Nanobody mutations against a bacterial FHA domain-containing protein

A loop phenylalanine, followed immediately by a proline, marked the site on the target, a bacterial FHA domain-containing protein. Around it lay other aromatic and aliphatic side chains, and a loop bearing two adjacent aspartates. All structures and binding outcomes here were computed, not measured.

Target sequence: MIAFFTMGSGPAQSAPKPTPVTITATYDFSTFPDVIGTFTTSGALTISGDSTMHVDLNANGIRAHCVVTLIASDGTIIIHQECQFGSPTPEGRWEIVSGTGAYVNLKGNGSLLMPDDQEAMTGVIY

Starting nanobody: QVQLQESGGGLVQAGGSLRLSCAASGSIKFITMSGWYRQAPGKQREFVAISYSGYKNYAGSVKGRFTISRDNAKNTVYLQMNSLEPEDTAVYYCNVAKGFRFYWGQGTQVTVSA

Predicted structure:
Amino acid sequence: MIAFFTMGSGPAQSAPKPTPVTITATYDFSTFPDVIGTFTTSGALTISGDSTMHVDLNANGIRAHCVVTLIASDGTIIIHQECQFGSPTPEGRWEIVSGTGAYVNLKGNGSLLMPDDQEAMTGVIY
Amino acid sequence: QVQLQESGGGLVQAGGSLRLSCAASGSIKFITMSGWYRQAPGKQREFVAISYSGYKNYAGSVKGRFTISRDNAKNTVYLQMNSLEPEDTAVYYCNVAKGFRFYWGQGTQVTVSA
């Protein structure tokens, strides 16, 4: 039954397959190291909302651990990032560590780039 | 695009002082942090000092002798270097970050003679 398998049993009955996602954000740096912005997603998720990022720089300012909170209408997603600065475009990796509401069980990880005041996280969710 | 110009390097005897300047120009919307790094011949570039949001930190080898500062009106970053030693001889580079992107200067030579 198409309605049965499509609406309730299709993707949800598969083993948790990593599914491609892109998360992009733009930040206002006036409050660095606690910055605010907006995000959108494409691929496995198509949501948008406000985002915050706390940047915890290492002693020499070349590496950072960042905590990102994506705030959507139906819940939040907390992402940890490990970033490396010192190149023209900072790069790193990201991992979903928790969520609320619609995202309480969401997992994911991938790579990131941070050109100028933007951030692009690419990877998978499951 | 941000362009940086260092100045203030030169030859100084051990125990002396120098003040390096790093003037930023070009299109600057927001500078999140600034810093100083150095590279001696045959060595990798090493951290000297960083400043952001009221926070400052220094490499152990220069702590207490070097001070990073900024003049926002002149859009200039400084490195005050006191009690200089021959091992401080290097090309000194400033950097600034605009958002997440780092910009580097061309460098200024500091030579400390015994």
């Amino acid at each position: 039954m198409i309605a049965f398998f499509t609406m309730g049993s299709g993707p949800a009955q598969s083993a948790p397959k990593p599914t491609p996602v892109t998360i992009t954000a733009t930040y206002d740096f006036s409050t660095f190291p606690d910055v605010i912005g907006t995000f959108t997603t494409s691929g496995a998720l198509t949501i948008s909302g406000d985002s915050t990022m706390h940047v915890d720089l290492n002693a020499n300012g070349i590496r950072a651990h960042c905590v990102v909170t994506l705030i959507a209408s139906d819940g939040t997603i907390i992402i940890h990032q490990e970033c490396q600065f010192g190149s023209p475009t900072p790069e790193g990796r990201w991992e979903i560590v928790s969520g609320t509401g619609a995202y309480v069980n969401l997992k994911g990880n991938g790579s990131l780039l941070m050109p100028d005041d933007q951030e692009a996280m690419t990877g998978v969710i499951y | 695009q941000v362009q940086l110009q260092e100045s203030g390097g030169g030859l100084v005897q051990a125990g002396g002082s120098l003040r390096l300047s790093c003037a930023a120009s070009g299109s600057i919307k927001f500078i999140t942090m600034s810093g100083w790094y150095r590279q001696a011949p045959g060595k990798q570039r090493e951290f000297v000092a960083i400043s952001y949001s009221g926070y400052k930190n220094y490499a152990g080898s220069v702590k207490g002798r070097f001070t990073i500062s900024r003049d926002n009106a002149k859009n200039t970053v400084y490195l005050q270097m006191n009690s200089l030693e021959p091992e401080d001889t290097a090309v000194y580079y400033c950097n600034v970050a605009k958002g997440f992107r780092f910009y580097w200067g061309q460098g200024t030579q500091v030579t400390v003679s015994a």

Numbering runs sequentially along each chain, without an antibody scheme. In the starting model, CDR1 lay against the target's F29, F32 and L57. CDR2 and the framework residues Y37 and F47 met the target's F32 and its stretch from L57 to I62. CDR3 reached the target's F85 and D116 and set its F100 among hydrophobic side chains. Each candidate was made from the best design so far, the parent, and compared with it.

1. F to G at position 30 and Y to L at position 103 left computed binding essentially unchanged. The binder's F30, in CDR1, had only grazed the target's F29, and its Y103, in CDR3, had grazed the target's D116. Neither replacement made a lasting contact, so these peripheral rings seemed to contribute little. The starting design remained the parent.

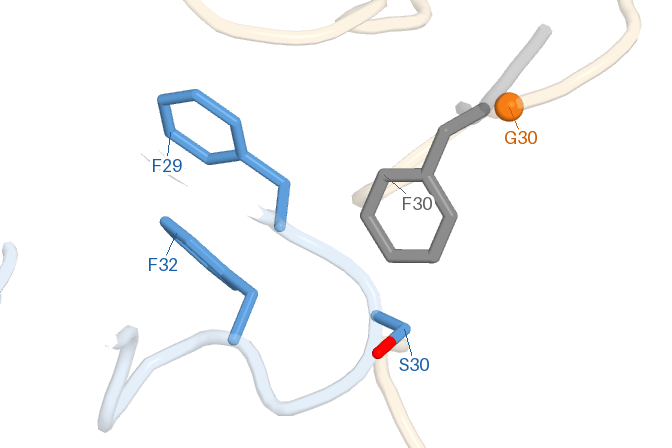
F to G at position 30, with the old side chain in gray, the new residue in orange and the target's F29, S30 and F32 in blue. Each close-up shows one of several predicted models, with close polar atoms joined by dashes; the text follows the consensus of the predictions, so the two can differ.

2. T to V at position 32 and M to V at position 33, both in CDR1, came out ahead in the prediction. The binder's V32 kept threonine's contact with the target's F32 but lost F29, while its V33 kept methionine's contact with the target's L57 and added F32. Compact, nonpolar side chains plausibly suited this greasy patch, though neither mutation could be credited alone. This candidate became the parent.

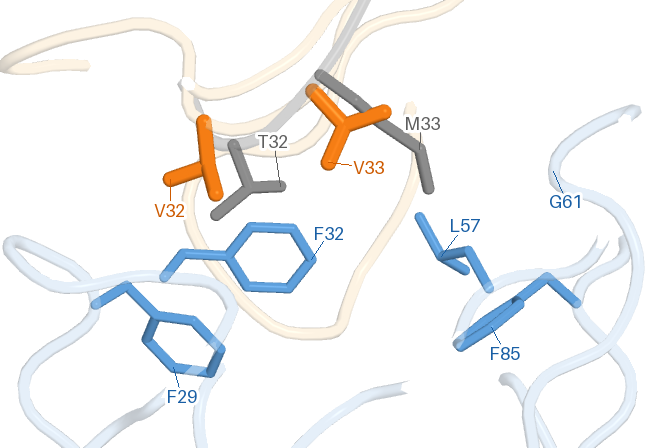
T to V at position 32 and M to V at position 33, near the target's F29, F32 and L57.

3. V to F at position 33 with F to V at position 100 was predicted to destabilize the complex severely. No reliable binding arrangement emerged. The binder's V33 had rested on the target's F32 and L57, and its F100 had lain among the target's Y27, F29, M53, M114 and D117 to E119. Crowding at the first position or a cavity at the second could have been responsible.

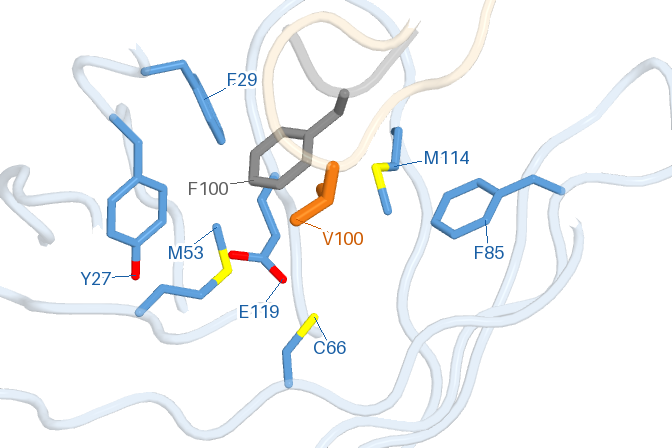
F to V at position 100, among the target's Y27, F29, M53, F85 and M114.

4. With F to V at position 30 and N to I at position 57, computed binding went far down. The binder's F30 had touched the target's S30, and its N57, in CDR2, had hydrogen-bonded to the backbone of the target's A59. Isoleucine's side chain cannot make that bond, a possible cause, but the complex was too uncertain to separate the mutations.

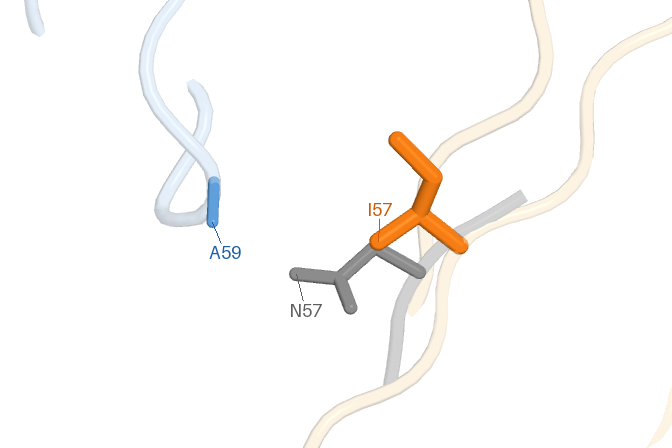
N to I at position 57, beside the target's A59.

5. F to L at position 30 and S to F at position 53 had a strongly negative predicted effect, leaving the nanobody's placement unresolved. The binder's S53, in CDR2, had hydrogen-bonded to the backbone of the target's F32. Replacing that small hydroxyl with a bulky ring seemed more disruptive than altering the binder's contact with the target's S30.

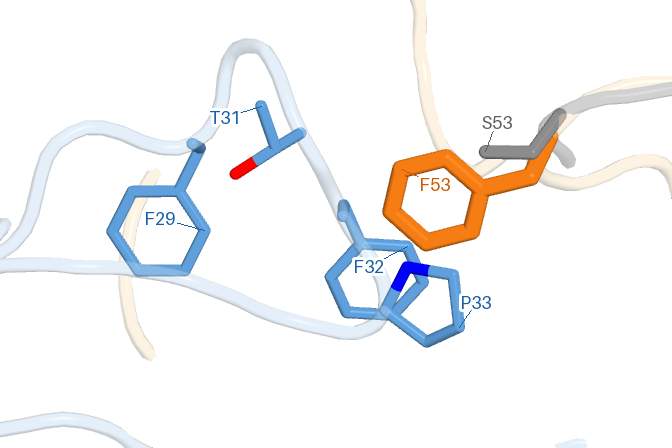
S to F at position 53, laid onto the parent's pose near the target's T31, F32 and P33.

6. F to I at position 100 and F to H at position 102 came out far behind, with no dependable model of the complex. The binder's F100 had occupied the hydrophobic pocket, and its F102 had rested on the target's F85. Isoleucine lacks the broad face of a ring and histidine is more polar, so either could have loosened CDR3.

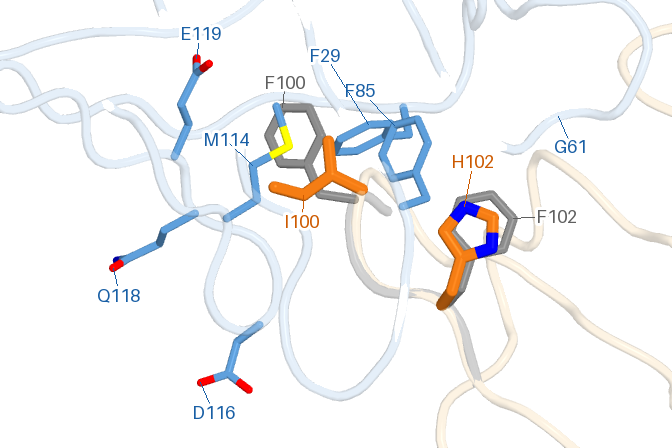
F to I at position 100 and F to H at position 102, laid onto the parent's pose near the target's F29, F85 and M114.

7. A to R at position 97 and F to L at position 102 were predicted to stabilize the complex. The binder's A97 had made no lasting contact, whereas arginine reached the target's F85 and hydrogen-bonded to the backbone of its G61. The binder's L102 kept the F85 contact, and F100 gained one. Closer packing of CDR3 around that ring may explain the gain. Both mutations were carried into the new parent.

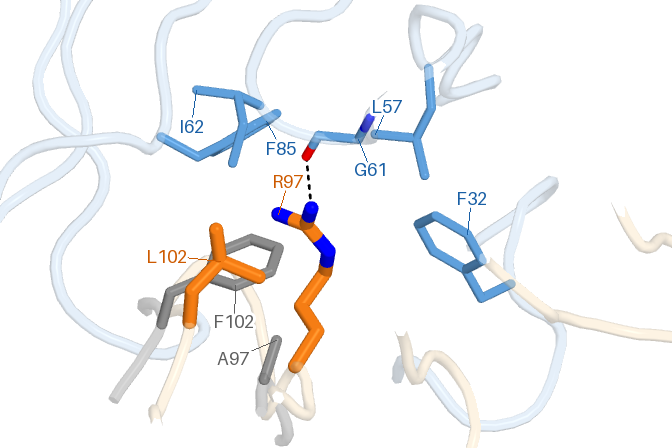
A to R at position 97 and F to L at position 102, near the target's G61, I62 and F85.

8. V to T at position 32 with R to I at position 97 sent computed binding sharply down. The binder's T32 still met the target's F32, and its I97 still met F85, but the hydrogen bond to the target's G61 was gone. The binder's F100 also traded the target's F85 for E119, while V33 picked up the target's L57. These modest shifts did not fully explain so large a drop.

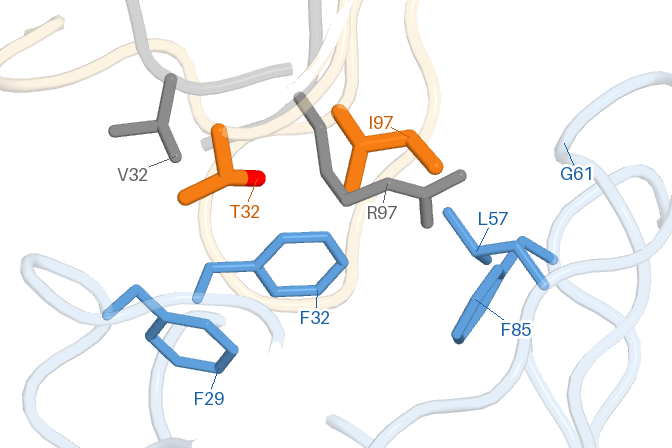
V to T at position 32 and R to I at position 97, near the target's F32, G61 and F85.

9. Y to V at position 52 and F to R at position 100 were predicted to be heavily destabilizing, and no credible complex formed. The binder's Y52, in CDR2, had covered the target's F32, P33 and L57, a span valine could hardly match. Arginine meanwhile brought a charge to the largely nonpolar pocket that had held the binder's F100. Either might have sufficed.

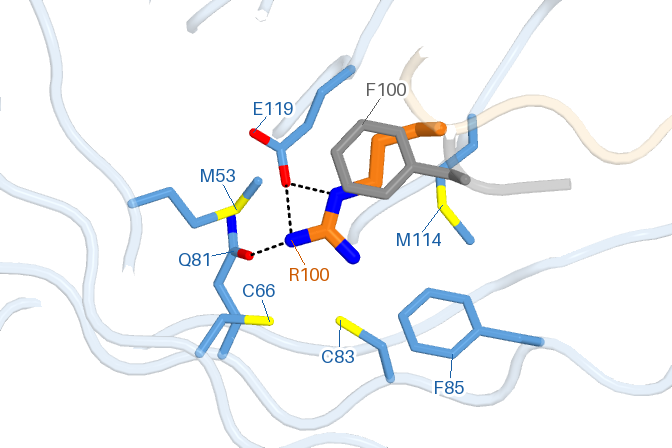
F to R at position 100, among the target's M53, F85, M114 and E119.

10. For V to I at position 32 and F to D at position 100, the predicted effect was strongly negative. The binding arrangement became uncertain. Isoleucine only modestly enlarged the side chain facing the target's F32. Aspartate was the likelier problem, since it removed the binder's ring from the pocket and put negative charge near the target's D116 and D117.

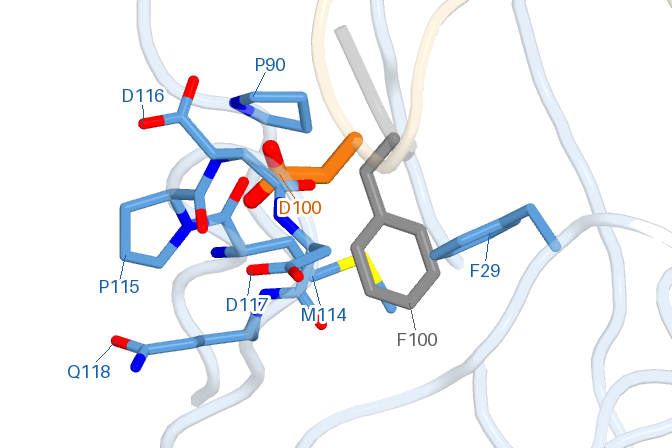
F to D at position 100, laid onto the parent's pose near the target's F29, M114, D116 and D117.

11. R to I at position 97 and G to P at position 99 fell far behind in the prediction, without a trustworthy placement. Isoleucine could not reproduce arginine's hydrogen bond to the target's G61. The binder's G99 had merely brushed the target's F29, D116 and D117, but proline restricts the backbone and may have distorted CDR3 beside F100.

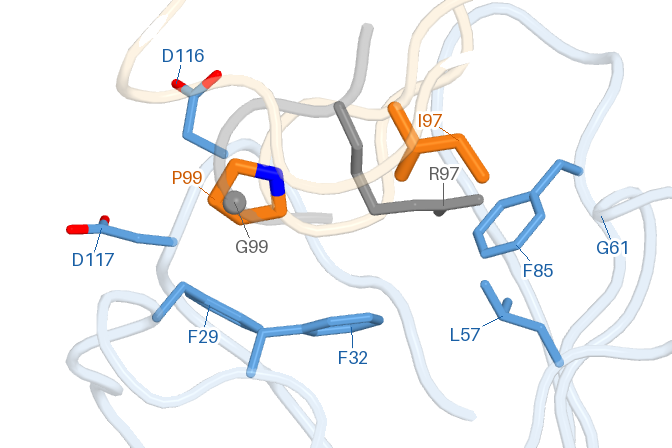
R to I at position 97 and G to P at position 99, near the target's G61, F85, D116 and D117.

12. Computed binding went down steeply with Y to R at position 52 and L to I at position 102. No convincing complex remained. Arginine offered a flexible, charged chain where the binder's tyrosine had lain on the target's F32, P33 and L57. Isoleucine shifted the branch point of the side chain facing the target's F85, a smaller change that could also have mattered.

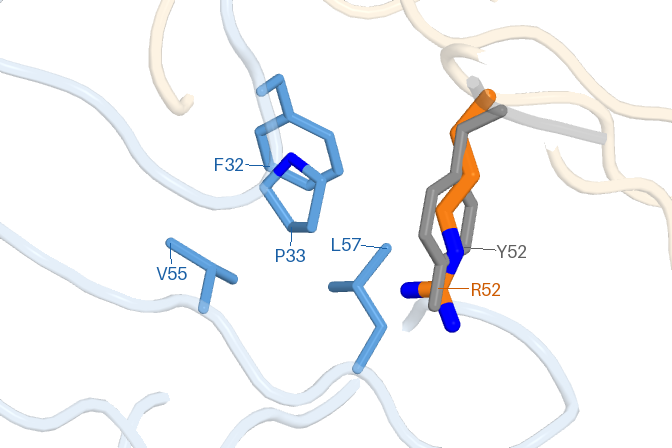
Y to R at position 52, beside the target's F32, P33, V55 and L57.

13. R to L at position 97 and R to Y at position 101 came out about level in the prediction. The binder's L97 gave up the bond to the target's G61 but lay against its F32 and F85. The binder's Y101 settled on the target's P90, which arginine had only skimmed. New nonpolar contacts may have offset the lost bond, and the parent was retained.

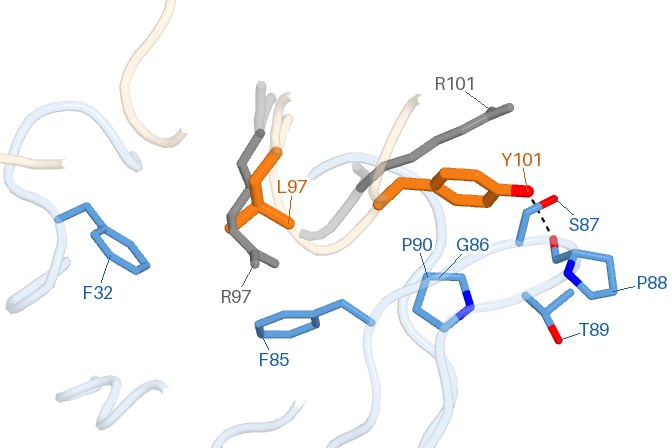
R to L at position 97 and R to Y at position 101, near the target's F32, F85, P88 and P90.

14. Y to L at position 52, on its own, was predicted to destabilize the complex greatly. The nanobody could no longer be placed reliably. As leucine is also hydrophobic, the target's F32, P33 and L57 apparently needed something more, probably the reach and flat face of tyrosine. That reading also fitted the valine and arginine candidates.

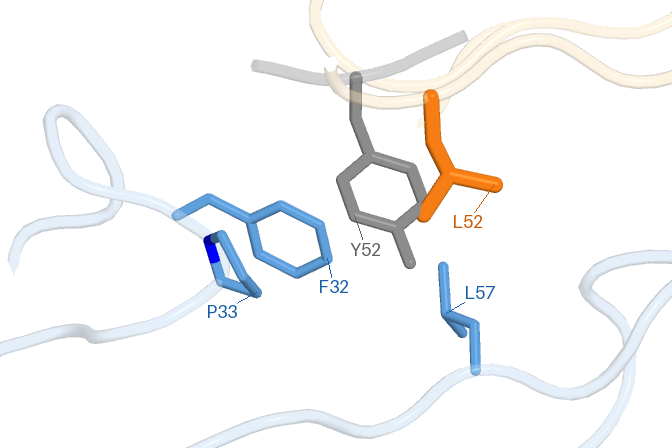
Y to L at position 52, against the target's F32, P33 and L57.

15. F to P at position 100 alone had a large negative predicted effect and left no well-defined complex. The binder's F100 had both filled the pocket and made a backbone hydrogen bond with the target's D116. Proline lacks the aromatic ring and the backbone NH. Loss of that ring was common to every replacement here, suggesting that it served as an anchor.

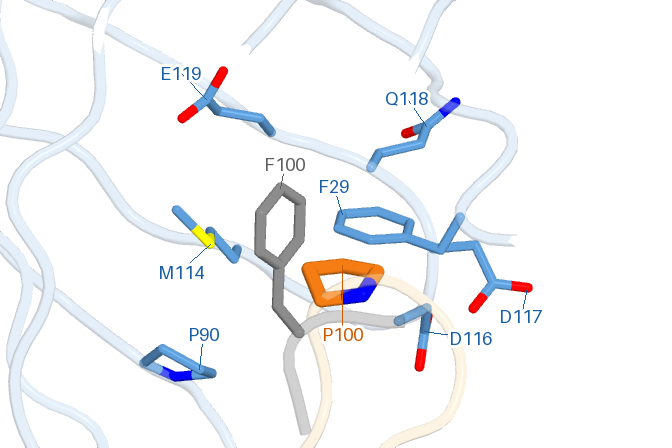
F to P at position 100, near the target's F29, M114, D116 and Q118.

16. S to F at position 53, this time alone, came out far behind in the prediction. Serine's hydrogen bond to the backbone of the target's F32 disappeared, and the new ring made only glancing contact with that residue. The position seemed to call for a small polar group, and this mutation could have accounted for candidate 5.

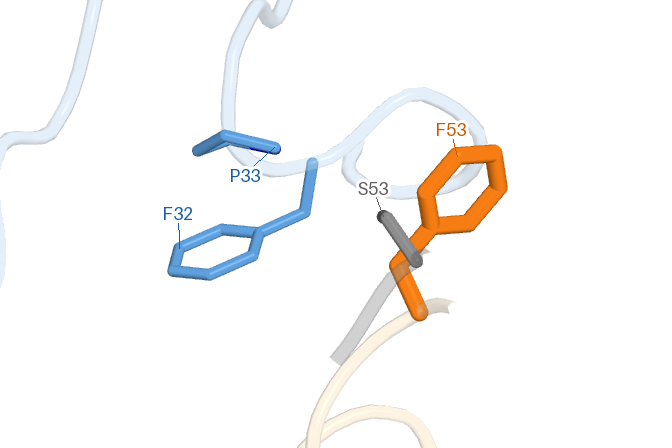
S to F at position 53, beside the target's F32 and P33.

17. G to D at position 99 and R to V at position 101 brought computed binding down. The binder's D99 pressed against the target's F29, D116 and D117, and its V101 met P90, while F100 exchanged the target's F85 for E119. Adding an acid and removing a base near two target aspartates may have cost more than the added packing returned.

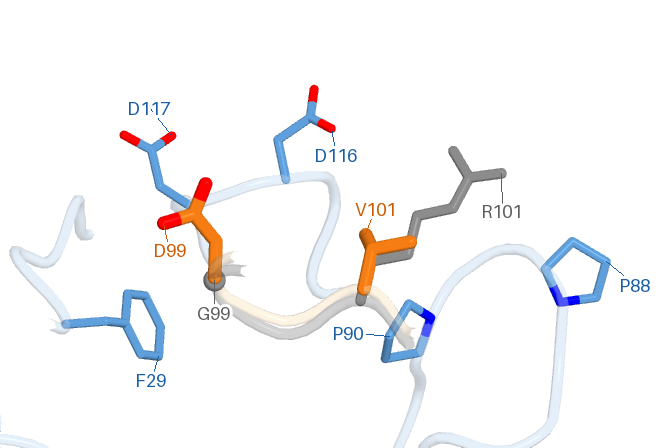
G to D at position 99 and R to V at position 101, near the target's F29, P90, D116 and D117.

18. G to Y at position 99 was predicted to stabilize the complex greatly. Tyrosine lay firmly against the target's F29, D116 and D117, which glycine had scarcely reached, probably filling the space without adding charge. The binder's F30 and V32 also gained contact with the target's F29, and its N57 bonded to the target's A59 backbone. The gain came although the binder's R97 lost its bond to the target's G61 and L102 left the target's F85. This candidate became the parent.

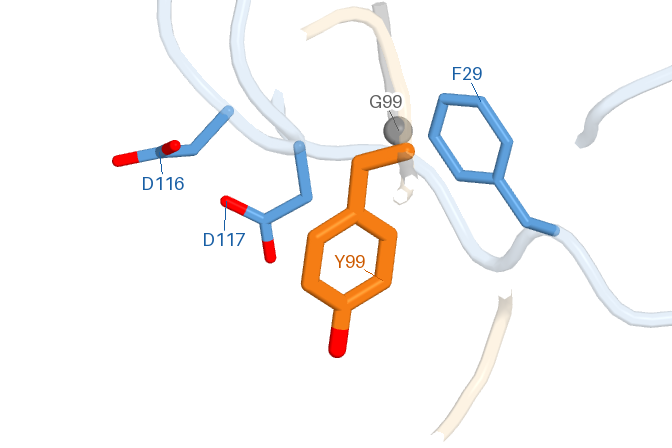
G to Y at position 99, against the target's F29, D116 and D117.

19. With Y to N at position 99 and Y to F at position 103, the predicted effect was strongly negative. The binder's N99 touched the same target residues as tyrosine and even hydrogen-bonded to D116, while V33 picked up the target's L57. The binder's F103 lost only a faint contact with the target's D116. The missing ring at 99 was the likelier cause, though it was not isolated.

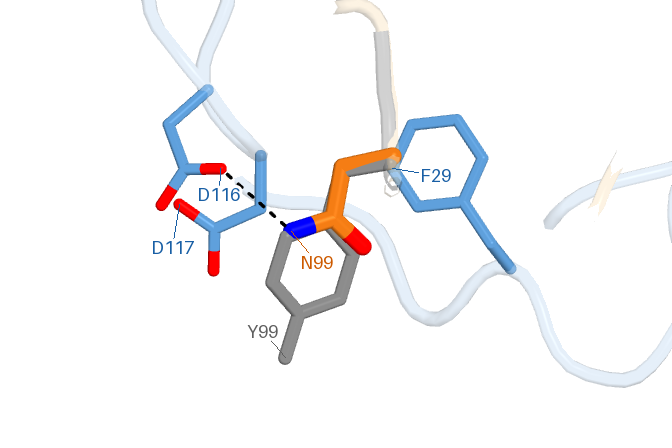
Y to N at position 99, beside the target's F29, D116 and D117.

Candidate 18 was the best design overall, far ahead of the start in the prediction and with a confidently modelled interface. It carried T to V at position 32, M to V at position 33, A to R at position 97, G to Y at position 99 and F to L at position 102. In its model, the binder's R97 packed against the target's F85 and bonded to its backbone. The binder's L102 lay on the target's G86 and shared a backbone hydrogen bond with P88.

Final nanobody: QVQLQESGGGLVQAGGSLRLSCAASGSIKFIVVSGWYRQAPGKQREFVAISYSGYKNYAGSVKGRFTISRDNAKNTVYLQMNSLEPEDTAVYYCNVRKYFRLYWGQGTQVTVSA

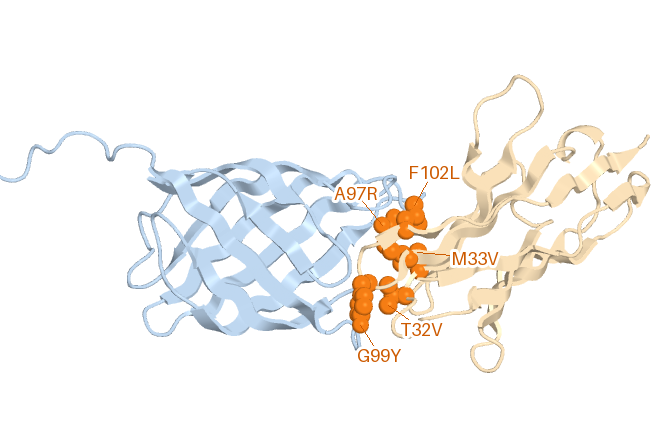
The whole final complex, with the target in pale blue, the binder in pale orange and side chains that differ from the start as orange spheres.

For this target, the predictions favored aromatic side chains at three binder positions: F100 in the pocket lined by the target's Y27, F29, M53, F85 and M114, Y52 over its F32 and L57, and Y99 against its F29, D116 and D117. Around these they favored compact valines at binder positions 32 and 33, and R97 paired with L102 near the target's F85 loop. The binder's polar S53, N57 and Y37 supplied hydrogen bonds to the target's backbone, though Y37 was never varied.

The predictions argued against replacing the rings at binder positions 52 and 100 or adding bulk at 53. Less certainly, since these came in pairs, they disfavored isoleucine at 57 or 97 and proline, aspartate or asparagine at 99. Broad packing by uncharged rings was what they most consistently favored.